The binder covers a mostly helical face of a bacterial response regulator receiver protein, where nonpolar side chains lie among polar and charged ones, bordered by loops. The binder itself is an 88-residue helical miniprotein.

Target sequence: MKTILFVEDEPTLQKTLSLALEQEGYTVKNALDGEIGLNLAKEIKPDLILLDLILPKMDGFEVLDELKKDDSTKSIPVIVLTNLESSQDIEKALVLGANTYLVKANYDLKEVIDKVKENIK

Starting binder: MEEELVAELLERIEEALRTRDVEDLRRKLERAFVQFIWVLEFVAEDEEEYRRIRHEARRRRREARRANDRRSMRRFLRFLKSLLHRLQ

In silico complex, binder last:
Amino acid sequence: MKTILFVEDEPTLQKTLSLALEQEGYTVKNALDGEIGLNLAKEIKPDLILLDLILPKMDGFEVLDELKKDDSTKSIPVIVLTNLESSQDIEKALVLGANTYLVKANYDLKEVIDKVKENIK
Amino acid sequence: MEEELVAELLERIEEALRTRDVEDLRRKLERAFVQFIWVLEFVAEDEEEYRRIRHEARRRRREARRANDRRSMRRFLRFLKSLLHRLQ
């Protein structure tokens, strides 16, 4: 069974996407802020991380950077799932090592699930 | 479960409608819009209704973004609220 870590500070979005992913057979672990997300990634070593960049405490760029610097987590695929849509933000996330960048407003739930399937082993 | 998702979304829309700062309202509008589209997957009667409502909501979001004022954004949020009530 594959485990997805979803780092997102909006509880309804967490519940909605988690429910859809669970219906596809995934286990979902949730984090409401970047610090919790980073700690969970190291603890559970999920098969894929869904990461919002707009997070309280530790912003998502910092989380992404820390994940990709650490040998124990750098191989975990990271899909950025965020409302930041500037080319500058997109480029920065990709340079830091994100596998894919999804602007939430442009993707429906099924499309997000398809991207997860493409990136998870 | 679907009822819980709709109730939580209605609460977020009400919070946004009480917001006076335009920049903060815009941020809350974008969050509510994403939440609406994702919740719609669970509450629409069928795929045709889902696609029809999604198309209209996306169109109205673009109009509110272009106008970029408090009145237009509040009008969009009230539109989402009325849709959610009809979907119940």

The structures and binding effects described here may look convincing, but all are computed and none is measured. Each variant makes one swap in the incumbent, the best design so far, and is judged against it. At the outset, binder helix 2 runs across the target's L13, K104, A105 and L109, while helices 1 and 3 add mostly polar contacts.

## R61Y in helix 3

With R61Y, predicted binding holds steady. The binder's arginine only grazes target A105, and tyrosine does the same. Neither side chain engages the surface closely, which probably explains why trading a charge for a ring matters so little. The starting design remains the incumbent.

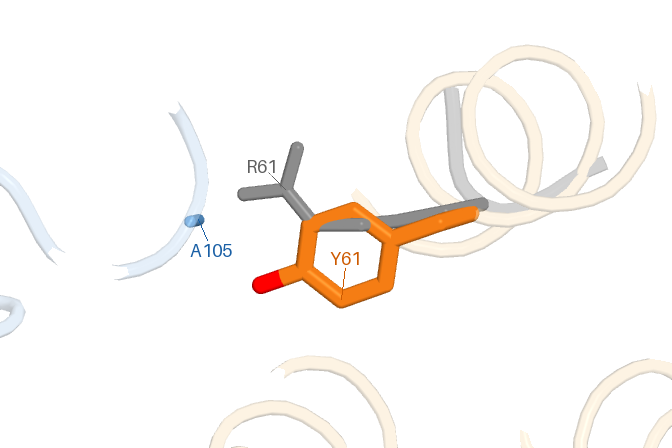
R61Y beside target A105, with the old side chain gray, the new one orange and target residues blue. Throughout, dashed lines are the polar contacts of just the one model drawn; only those that persist from model to model count as bonds in the text.

## W38L in helix 2

If W38L is engineered into this binder, the target is expected to find it a far looser partner. The binder's tryptophan nestles among target L13, L17, L81, K104, D108 and L109 and hydrogen-bonds to the backbone of Y107. Leucine is smaller and has no side-chain hydrogen-bond donor, so it probably cannot anchor the helix here. The variant cannot be placed reliably on the target, leaving its contacts unknown. W38 stays.

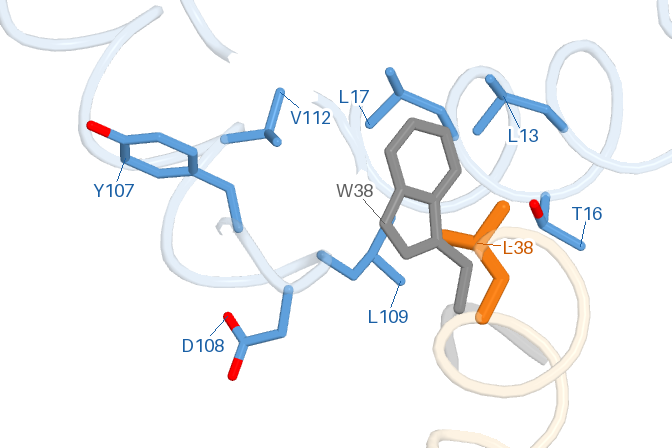
W38L among target L13, T16, L17, Y107, D108, L109 and V112.

## L5E in helix 1

The predicted verdict on L5E is strongly detrimental. The binder's leucine rests against target K15, whereas glutamate forms a salt bridge with K15 and a hydrogen bond to T16. Meanwhile, binder V34, W38 and F42 lose contact with target A105, L81 and T16, respectively. New polar bonds need not repay lost nonpolar packing, and that may be the problem here. L5 is kept.

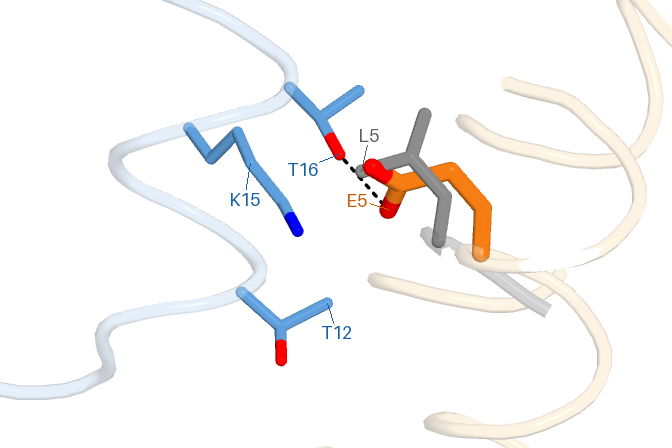
L5E near target T12, K15 and T16.

## R65F in helix 3

With R65F, modelled binding weakens. The binder's arginine pairs with target E85, but phenylalanine finds no lasting partner. Binder F33 and V34 also slip away from target A105 and L13, respectively. An uncharged ring cannot complement a carboxylate, so the missing salt bridge is a likely cause. The swap is discarded.

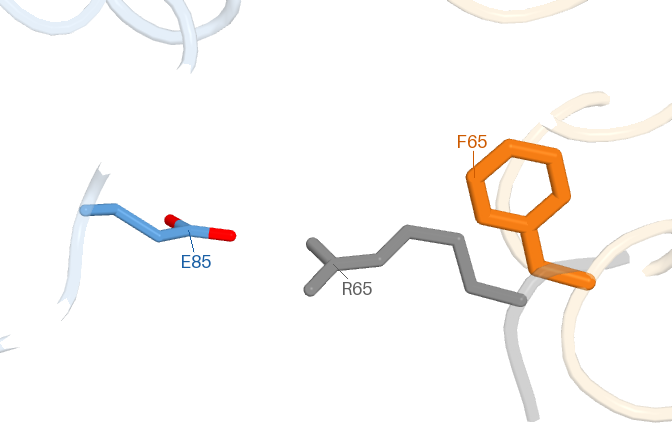
R65F opposite target E85.

## F33W in helix 2

Given F33W, the target is predicted to find the binder an essentially unchanged partner. Both rings lie against target A105, and tryptophan adds a hydrogen bond to its backbone. Elsewhere, contacts come and go: binder R31 pairs with target D9, for example, while binder F42 leaves target A20. The larger ring seems to fit without a net advantage, so F33 stays.

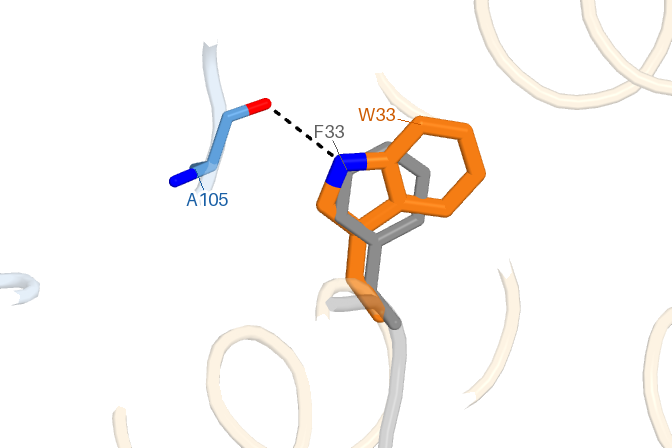
F33W next to target A105.

## F33N in helix 2

F33N earns a predicted verdict of detrimental. Asparagine fails to maintain the contact with target A105. Neighboring binder V34 loses A105 too, and binder R12 loses its salt bridge with target E10. Together with the tryptophan result, this suggests that position 33 needs a bulky, largely nonpolar side chain to cover the target's alanine. The incumbent stands.

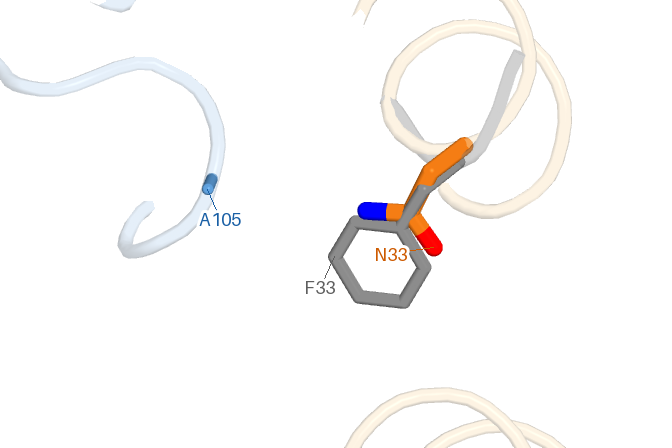
F33N next to target A105.

## R27E in helix 2

With R27E, predicted binding improves. Neither side chain holds a persistent contact with the target. Elsewhere, binder L5 gains target T16, while binder W38 and F42 lose target L81 and A20, respectively. These shifts do not explain the gain. Reversing the charge might alter longer-range electrostatics or the binder's own stability. This variant becomes the incumbent.

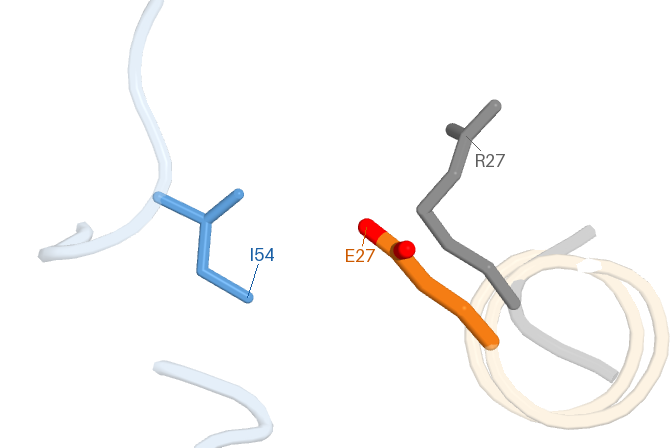
R27E near target I54.

## D46S in a loop

If D46S is built in, the target should, by computation, find the binder much the same partner. The position lies between binder helices 2 and 3, where neither aspartate nor serine engages the target. Exposed loops often accept either small polar residue. The swap is not carried forward.

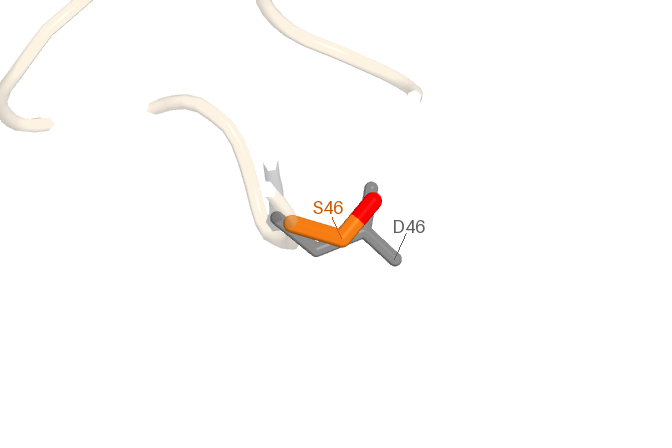
D46S, with no target residue close enough to be drawn.

## R31P in helix 2

The computed verdict on R31P is detrimental. In the incumbent, the arginine forms salt bridges with target D9 and E10, whereas proline merely brushes target L13 and N83. Binder E41 also loses its pairing with target K110 and sits near the like-charged D108. Proline lacks a backbone NH and tends to distort helices, so both lost charge and altered shape may contribute. R31 is retained.

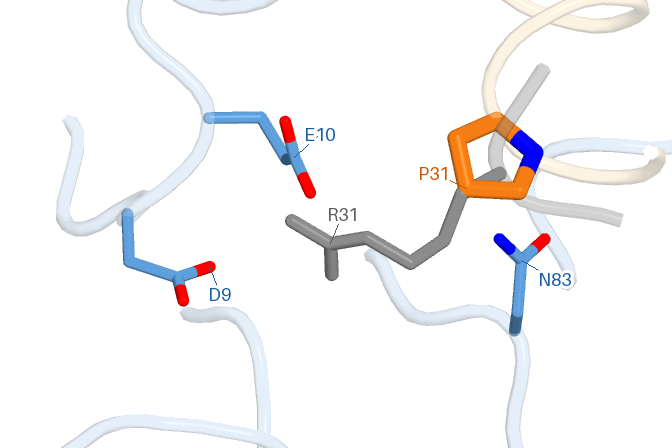
R31P near target D9, E10 and N83.

## Q35T in helix 2

With Q35T, modelled binding improves. The binder's glutamine lies against target E10, T12 and L13, while the shorter threonine keeps only T12. However, binder W38 regains target L81 and K104, and binder E8 settles against target T12. A compact side chain may let the tryptophan seat better, outweighing contacts lost by binder L5 and R12. The new incumbent carries R27E and Q35T.

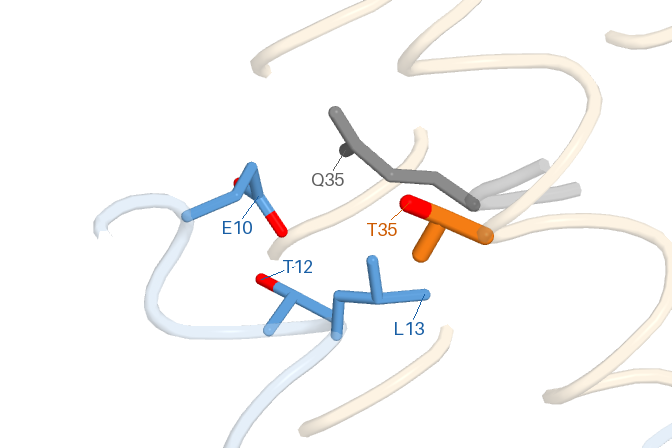
Q35T beside target E10, T12 and L13.

## R58H in helix 3

If R58H is introduced, the target is predicted to find the binder a looser partner. In the incumbent, this arginine forms a salt bridge with target D108 and a hydrogen bond to the backbone of target A105. Histidine only skims A105. Being shorter and mostly uncharged at neutral pH, it probably lacks both the reach and the charge needed. R58 stays.

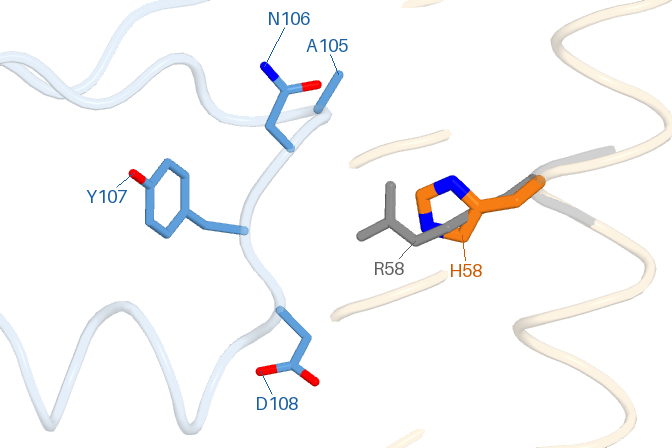
R58H alongside target A105, N106, Y107 and D108.

## Y50F in helix 3

Y50F comes out as inconsequential for predicted binding. Removing the hydroxyl ends a hydrogen bond to target D108. Binder E41 trades its salt bridge with target K110 for hydrogen bonds to the backbone of L109 and K110, and binder R58 loses its bond to target A105. The hydroxyl appears dispensable, perhaps because binder arginines already pair with D108. The incumbent is unchanged.

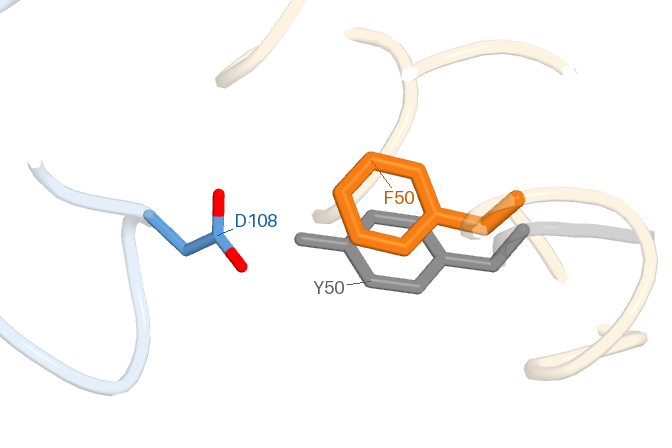
Y50F near target D108.

## E30V in helix 2

With E30V, binding is predicted to improve. The binder's glutamate makes only glancing contact with target N83 and A105, whereas valine sits snugly against N83. A small nonpolar side chain can plausibly fit here without the cost of stripping water from a carboxylate. E30V joins R27E and Q35T in the incumbent.

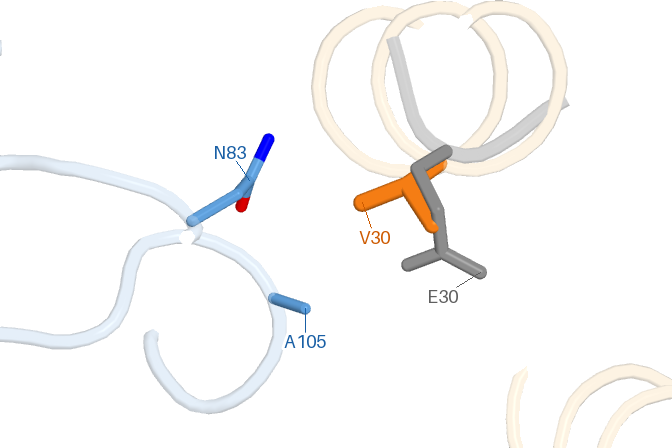
E30V near target N83 and A105.

## F42S in helix 2

Engineer in F42S, and the target is expected to find the binder a looser partner. The binder's phenylalanine spreads over target T16, L19, A20 and L109, while serine just grazes T16 and L109. Binder E41, R54 and R58 also shift their contacts. A small polar side chain likely leaves this mostly nonpolar patch uncovered. F42 is kept.

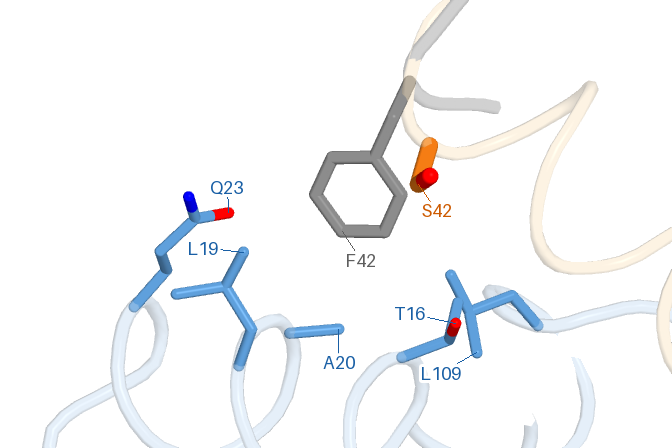
F42S among target T16, L19, A20, Q23 and L109.

## E27A in helix 2

The modelled verdict on E27A is inconsequential. The binder's glutamate now lightly brushes target I54, and alanine makes no sustained contact. Since the negative charge can go at little cost, the earlier gain at this position may owe more to removing arginine than to adding glutamate. E27 remains.

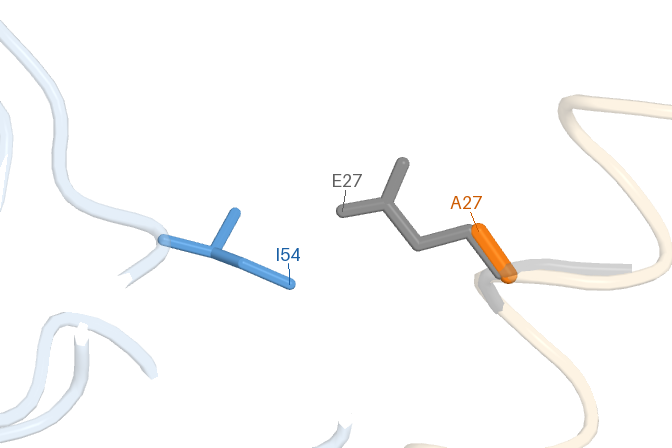
E27A near target I54.

## R65K in helix 3

With R65K, predicted binding holds steady. Lysine preserves the salt bridge with target E85. Set beside the phenylalanine result, this suggests that a long, positively charged side chain is what matters here, whichever residue supplies it. The incumbent keeps R65.

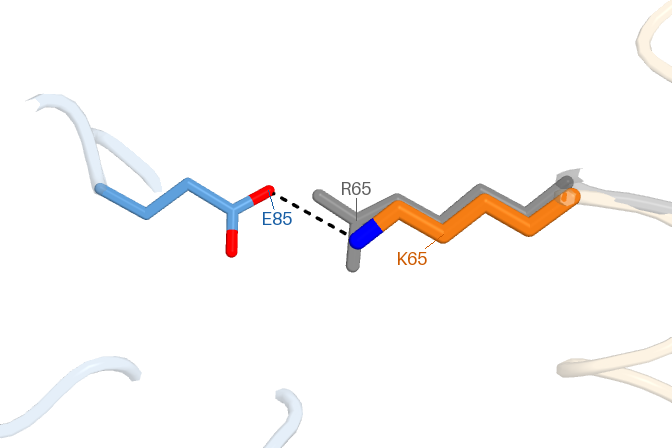
R65K opposite target E85.

## The resulting design

The best design overall carries R27E, E30V and Q35T. It is predicted to bind far better than the starting binder, and its interface is modelled with confidence.

Final binder: MEEELVAELLERIEEALRTRDVEDLREKLVRAFVTFIWVLEFVAEDEEEYRRIRHEARRRRREARRANDRRSMRRFLRFLKSLLHRLQ

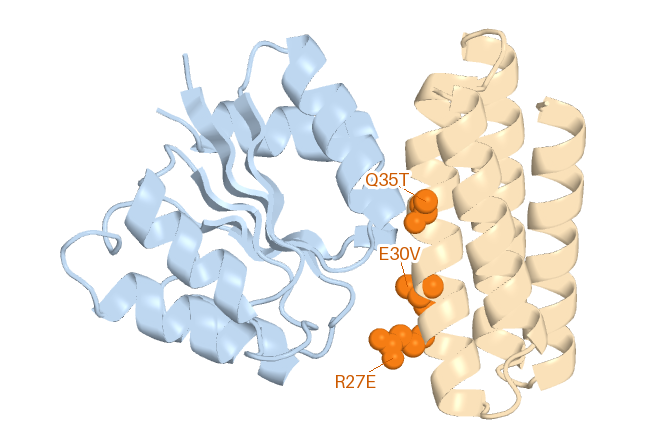
The whole final complex, with the target pale blue, the binder pale orange and side chains that differ from the start shown as orange spheres.

## What this target wants

The predictions favor an interface carried by aromatic side chains on binder helix 2. W38 fills the pocket around target L13, L17, L81 and L109, F42 covers the patch around target L19 and A20, and phenylalanine or tryptophan at 33 covers target A105. Nearby, they favor compact residues, with valine at 30 against target N83 and threonine at 35 against target T12. On helix 1, leucine at 5 is strongly preferred to glutamate.

Around this core, the predictions favor positive binder charges facing the target's acids: R31 for D9, R58 for D108, and arginine or lysine at 65 for E85. Binder positions 46, 50 and 61 tolerate the swaps tried, and glutamate or alanine suits 27. They advise against shrinking the aromatics at 33, 38 and 42, putting proline at 31, removing the positive charges that face the target's acids, or restoring arginine at 27.